Interviewer: The target is a GNAT family protein from Enterococcus, and the binder is a 64-residue minibinder.

Target sequence: MNISLRKATIDDSPLIQKWWQDGKVMAAVGFPQGLAVSIEEVQQSLHYYEEVSGEFLLIIDEKGHPIGEFAYKPIEAKGATFDIKIGELSRQRQGYGKAALEKGMQRIAAQNRFNRIEITVNSTNEPALKLYEKVGFKQSGFLKDHWVNQVGERCSTVVMVYELADADNGLNKSN

Starting binder: MTTEEKYELFEALQQLLPELLEEFEREARKKGVSEEDTKKGRQELQQQFDVILFFFPQVFLSIN

The two are predicted to dock like this:
């Protein structure tokens, strides 16, 4: 699977808006009816990632077509977090998610400023949970029935962590 | 702030929003707004809340 990652620009906002308005894309994150998000709100999200020294990236297929997003940002204690989705429904469940995940994690590690990647996953998203475990994430927490999704269902969240090695000279936490 | 602490703030926001929707409906009916328009207005307000709920974790958390 041969994909690339590139920074989103404000010209990509209509495509990202289309994905976020699509409930089939957004169901896994709790919005099965989609979001009534404006172009301006998408642009604000792109600017936010720049402001916090993260990146909002698009997943680009072999023909140069954007098919999804991978957005990462810093969190406390030198951690990073990310969001990932394949926005083009016809490209889902074909290995693009795994390829983008691996490329995105390599990009985060290459920043040489993070000691871990920490993410949250809906407890009912078994395919994502299995994928994250396969690439080396470990469960570090569980938040039972702590929120309600767009259709009134109680949701639990799995917290997962991938420890990063120090990129250089020093001892890391795993030593 | 831990991931768990960030989710506690998110949960508090979620508890506030239904109260605001009920107040909206109560005021609309008190002013004689039709049931159809009251339901439409509640739906539009809920859509705005959904956007707020989506962006709150993006600032503090990732939901996958």
């Amino acid at each position: 699977m041969n994909i690339s990652l590139r920074k989103a620009t404000i010209d990509d906002s209509p495509l990202i808006q289309k994905w976020w308005q699509d409930g089939k894309v957004m169901a896994a994150v709790g919005f099965p009816q989609g979001l009534a998000v404006s172009i301006e709100e998408v642009q604000q999200s792109l600017h936010y990632y720049e402001e916090v020294s993260g990146e909002f990236l698009l997943i680009i297929d072999e023909k140069g077509h954007p098919i999804g997003e991978f957005a990462y940002k810093p969190i406390e204690a030198k951690g990073a977090t990310f969001d990932i989705k394949i926005g083009e429904l016809s490209r889902q469940r074909q290995g693009y998610g795994k390829a983008a995940l691996e490329k995105g994690m390599q990009r985060i590690a290459a920043q040489n400023r993070f000691n871990r990647i920490e993410i949250t996953v809906n407890s009912t998203n078994e395919p994502a949970l299995k994928l994250y475990e396969k690439v080396g994430f470990k469960q570090s927490g569980f938040l039972k029935d702590h929120w309600v999704n767009q259709v009134g269902e109680r949701c639990s969240t799995v917290v997962m962590v991938y420890e990063l090695a120090d990129a250089d000279n020093g001892l890391n936490k795993s030593n | 702030m831990t991931t768990e602490e960030k989710y506690e703030l998110f949960e508090a926001l979620q508890q506030l929003l239904p109260e605001l929707l009920e107040e909206f409906e109560r005021e609309a009916r008190k002013k004689g707004v039709s049931e159809e328009d009251t339901k439409k207005g509640r739906q539009e307000l809920q859509q705005q809340f959904d956007v707020i709920l989506f962006f709150f974790p993006q600032v503090f958390l990732s939901i996958n």

Where do they meet?

Designer: The binder's first helix lies against target strand residues L143, H146 and W147. Its second covers a hydrophobic patch formed by target W20, M26, F31 and L35. All structures and binding effects here are computed, not measured.

Interviewer: What does E11L+F60L+I63V do in the opening round?

Designer: It ranks about level with the start, which remains our reference, the best design so far. Position 11 only grazes target H146 either way, and positions 60 and 63 make no lasting contact.

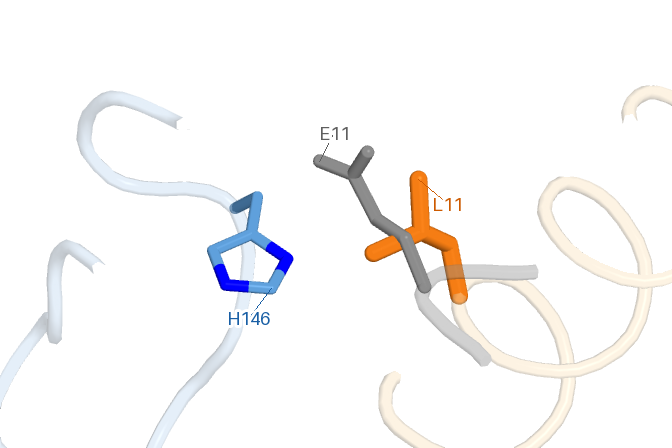
E11L beside target H146, with the old side chain gray, the new one orange and target residues blue. Only one of the repeated predictions is pictured each time, with dashes for its possible hydrogen bonds; the text goes by what most predictions agree on, which may be fewer bonds.

Interviewer: And Y7F+E11V+F55L?

Designer: The predicted effect is neutral. F7 adds contact with target T120 and T157, V11 stays peripheral, and L55 gives up phenylalanine's close packing. None is kept.

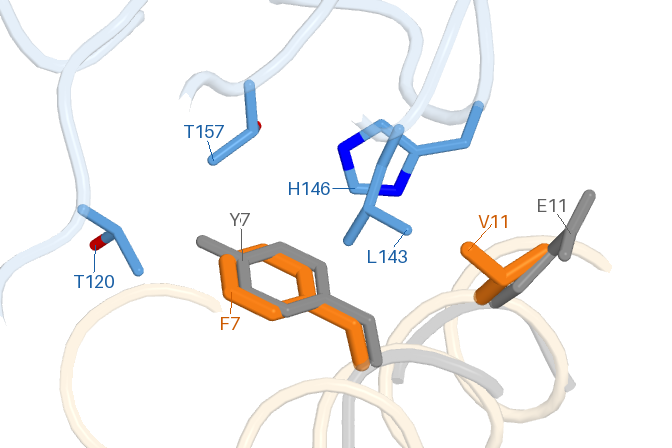
Y7F+E11V near target T120, L143, H146 and T157.

Interviewer: What about S62V, in the binder's tail?

Designer: The modelled interaction holds steady. Serine brushes target T81, whereas valine rests against target Y48, V52 and K73, but the added contact brings no advantage.

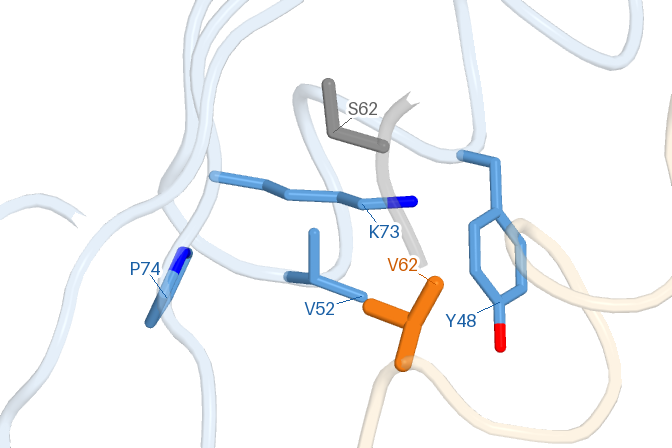
S62V near target Y48, V52 and K73, with the old binder overlaid on the new pose.

Interviewer: What about F55L alone?

Designer: It ranks higher and becomes the reference. Phenylalanine presses against target W20, V37, E41 and S45. Leucine hardly reaches that surface, while binder V51 gains contact with target V37. Less bulk may let the second helix settle better, though the contacts don't explain why the earlier combination shows no gain.

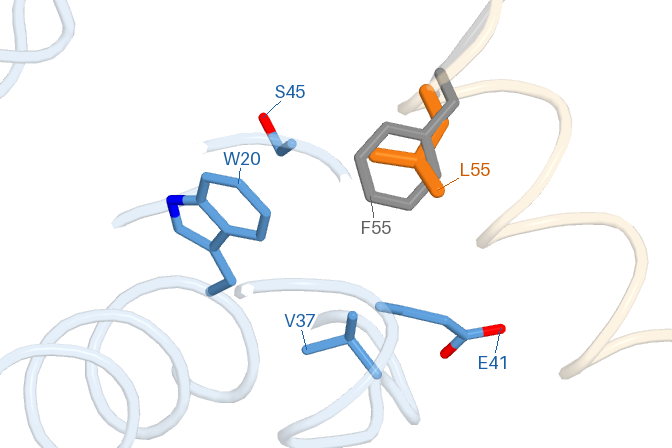
F55L beside target W20, V37, E41 and S45.

Interviewer: And its neighbor, F54Y?

Designer: Predicted binding is essentially unchanged. The ring stays in the hydrophobic patch, and the new hydroxyl hydrogen-bonds to target K85, perhaps only repaying the cost of shedding water.

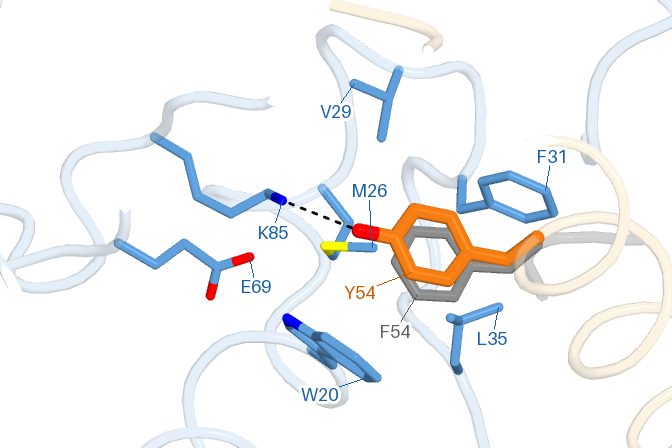
F54Y among target W20, M26, F31, L35 and K85.

Interviewer: How does Y7F+F49Y+V59Q fare?

Designer: It roughly ties with the reference. F7 trades a hydrogen bond to target T120 for contact with T157. Position 49 stays off the interface, and Q59 still meets target Y48 but loses a backbone bond to K73.

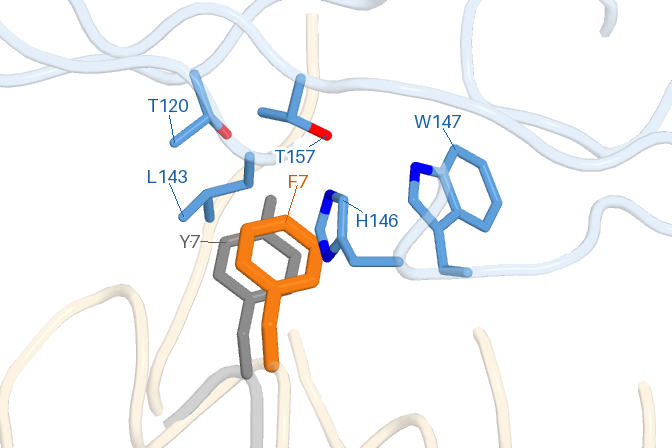
Y7F near target T120, L143, H146 and T157.

Interviewer: What happens with F54N?

Designer: This is expected to be a weaker binder. Asparagine keeps target L35 but loses W20, M26 and F31, and binder D50 loses its hydrogen bond to target Q150. A small polar side chain probably cannot fill the patch as either aromatic ring does. F54 stays.

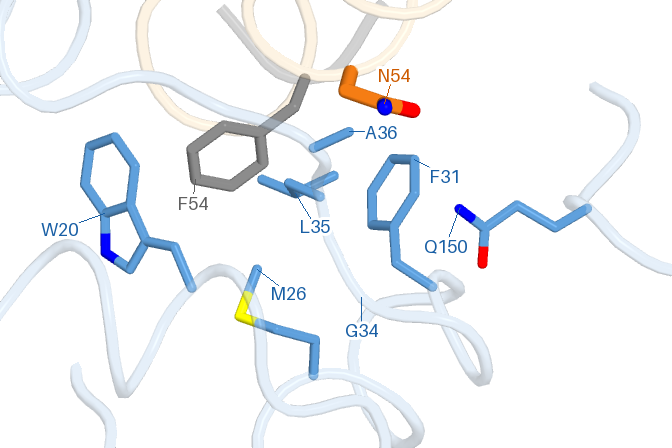
F54N among target W20, M26, F31, L35 and Q150.

Interviewer: And S62N?

Designer: Its rank hardly moves. In this reference, serine hydrogen-bonds to target T81 and T120, while asparagine finds no stable partner. Those tail contacts appear dispensable.

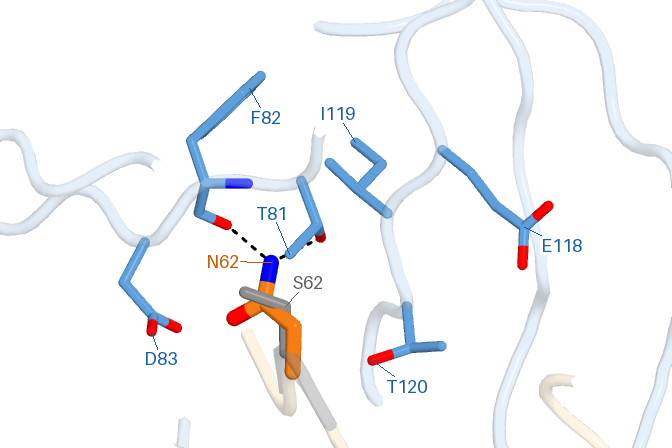
S62N near target T81, F82 and T120.

Interviewer: What does Q47E do in the second helix?

Designer: It makes no real difference in silico. Both side chains lie against target A36, which offers the added charge no partner.

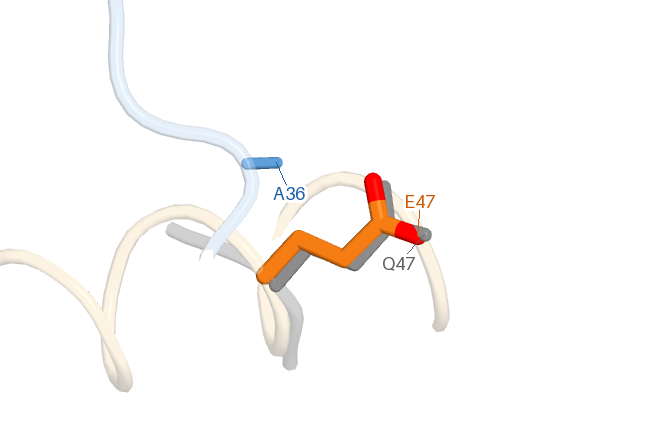
Q47E beside target A36.

Interviewer: How about T3I+F10Y+S62N?

Designer: The predicted effect is positive, and all three carry forward. In the first helix, I3 swaps a hydrogen bond to target E118 for hydrophobic contact with V159, while Y10 keeps a ring against target W147. The tail rearranges: N62 leaves target T81 and T120 for I75 and the backbone of P74, and binder N64 now hydrogen-bonds to target T120. S62N alone is neutral, and no single substitution can take the credit.

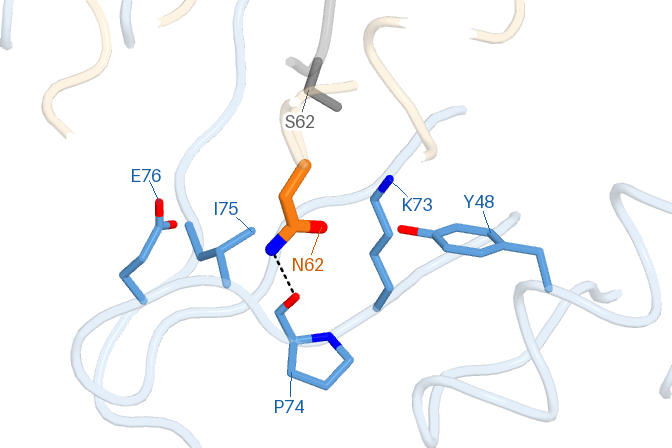
S62N near target P74 and I75, with the old binder overlaid on the new pose.

Interviewer: What comes of Q58K?

Designer: The modelled interaction gets stronger, giving a new reference. Near the end of the second helix, lysine keeps the backbone hydrogen bonds to target Y48 and K73 and adds a salt bridge to D83. That charge pairing probably helps, as may binder N64 settling against target T81 and F82.

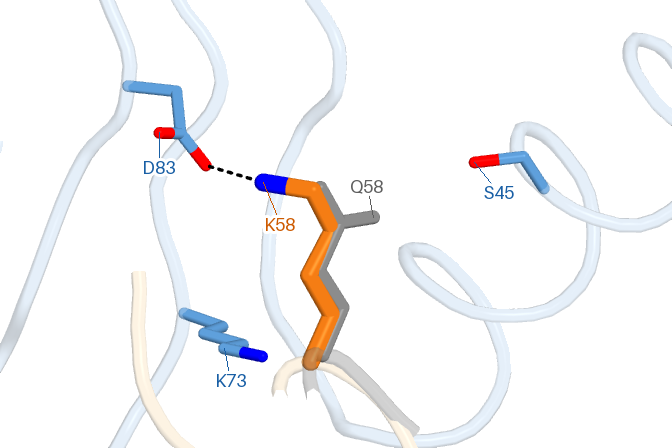
Q58K with target S45, K73 and D83.

Interviewer: And L53V, in the same helix?

Designer: It ranks alongside the reference. The shorter hydrophobic side chain still reaches target F31, which may be enough.

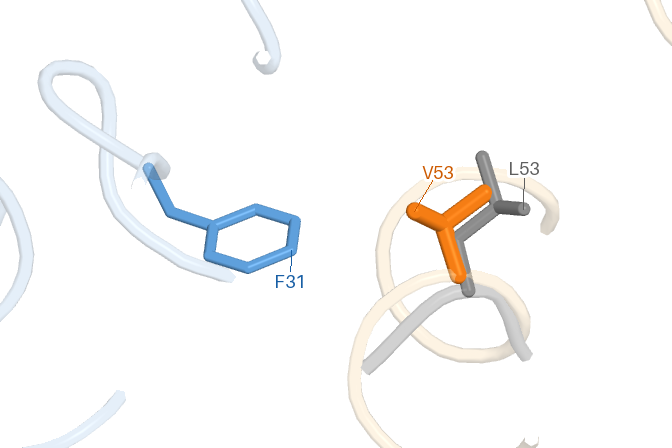
L53V beside target F31.

Interviewer: What of Y7F+F54Y+K58Q?

Designer: It underperforms in silico by a wide margin. F7 loses the hydrogen bond to target T120, Q58 loses the salt bridge to target D83, and the tail sheds contacts, although Y54 bonds to target K85. Undoing Q58K is a plausible cause, but this round doesn't isolate it.

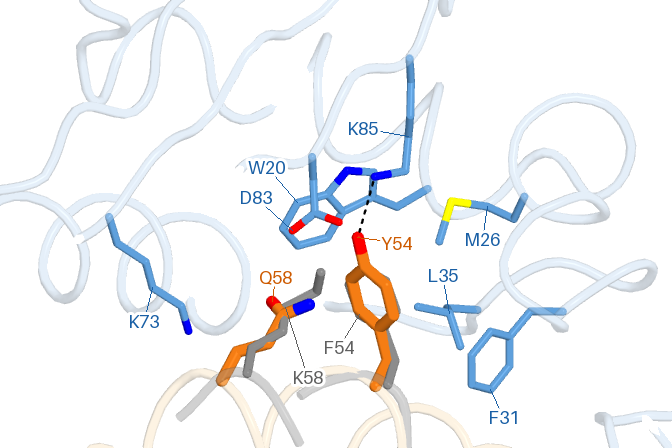
F54Y+K58Q with target W20, F31, D83 and K85.

Interviewer: And I3R+Y10R+N62L?

Designer: The predicted effect is strongly negative. R3 gains a salt bridge to target E118 but leaves V159, R10 only skims target W147, and L62 detaches. The new charge pair apparently cannot offset the combined losses.

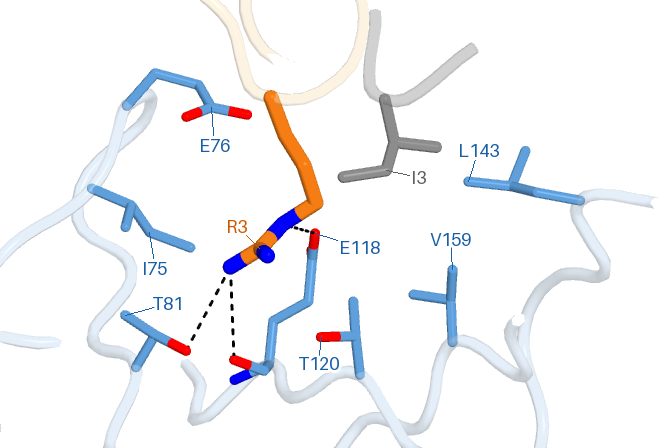
I3R near target E118 and V159.

Interviewer: What does Q47K give?

Designer: No appreciable change in predicted binding. Lysine also rests on target A36, so this position seems indifferent to charge.

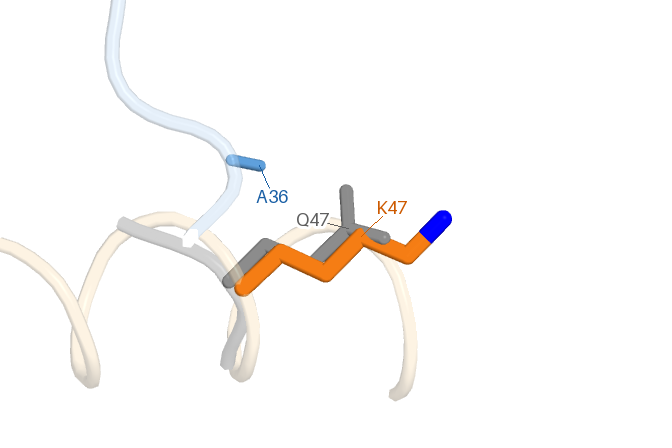
Q47K beside target A36.

Interviewer: How does E11P+F54H+L55Q compare?

Designer: It ranks far lower, and its placement is too uncertain to describe new contacts. In the reference, E11 pairs with target R154 and F54 fills the hydrophobic patch. Proline may disrupt the first helix, and more polar residues may suit the patch poorly, but their effects can't be separated.

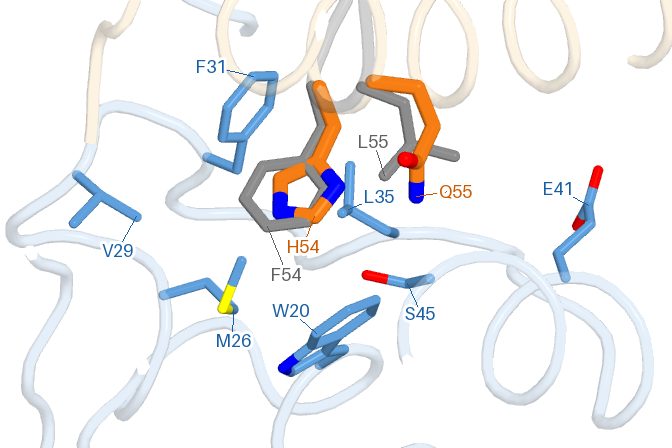
F54H+L55Q near target W20, M26, F31 and E41.

Interviewer: And Y7F+E11T+K58Q?

Designer: The modelled interaction gets much weaker. The substitutions remove, respectively, the hydrogen bond to target T120 and the salt bridges to R154 and D83. Binder N62 also loses its hold on target P74 and I75. Both rounds combining Y7F and K58Q fall sharply, though each includes another substitution.

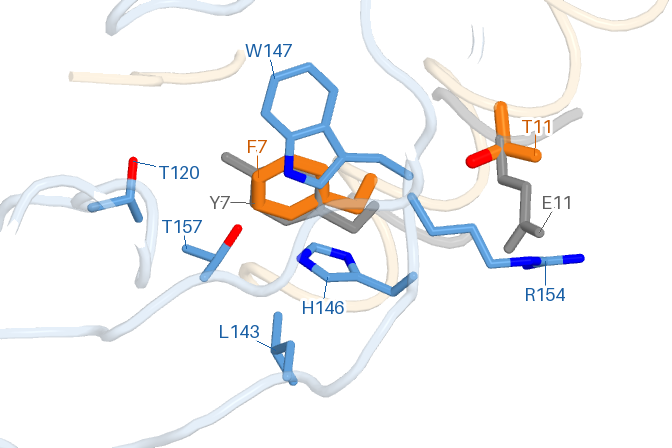
Y7F+E11T near target T120, H146, W147 and R154.

Interviewer: Which design comes out best overall?

Designer: The one carrying T3I+F10Y+F55L+Q58K+S62N. It ranks far higher than the start, with a confidently predicted interface.

Final binder: MTIEEKYELYEALQQLLPELLEEFEREARKKGVSEEDTKKGRQELQQQFDVILFLFPKVFLNIN

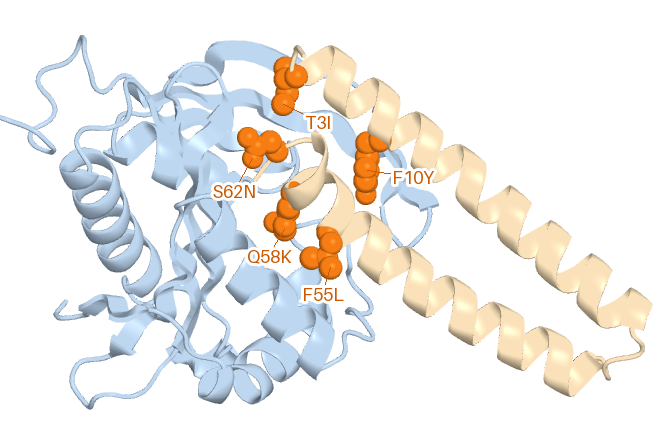
The final complex, with the target pale blue, the binder pale orange and side chains that differ from the start as orange spheres.

Interviewer: So what does this target want from a binder?

Designer: On the second helix, the predictions favor phenylalanine or tyrosine at 54 for the hydrophobic patch, leucine over phenylalanine at 55, and lysine at 58 facing target D83. Single substitutions support each choice.

With support only from combinations, they also favor hydrophobic I3 against target V159, an aromatic ring at 10 against target W147, and polar N62 beside target P74. Binder Y7 and E11, which bond to target T120 and R154, seem worth keeping, although earlier designs tolerate their replacement.

The predictions argue against a small polar residue at 54, and against combinations that remove the salt bridge at 58, strip the packing at 3 and 10, or pair a helix proline with a more polar face at 54 and 55. Charge at 47 appears to matter little, and an added contact alone does not ensure stronger predicted binding.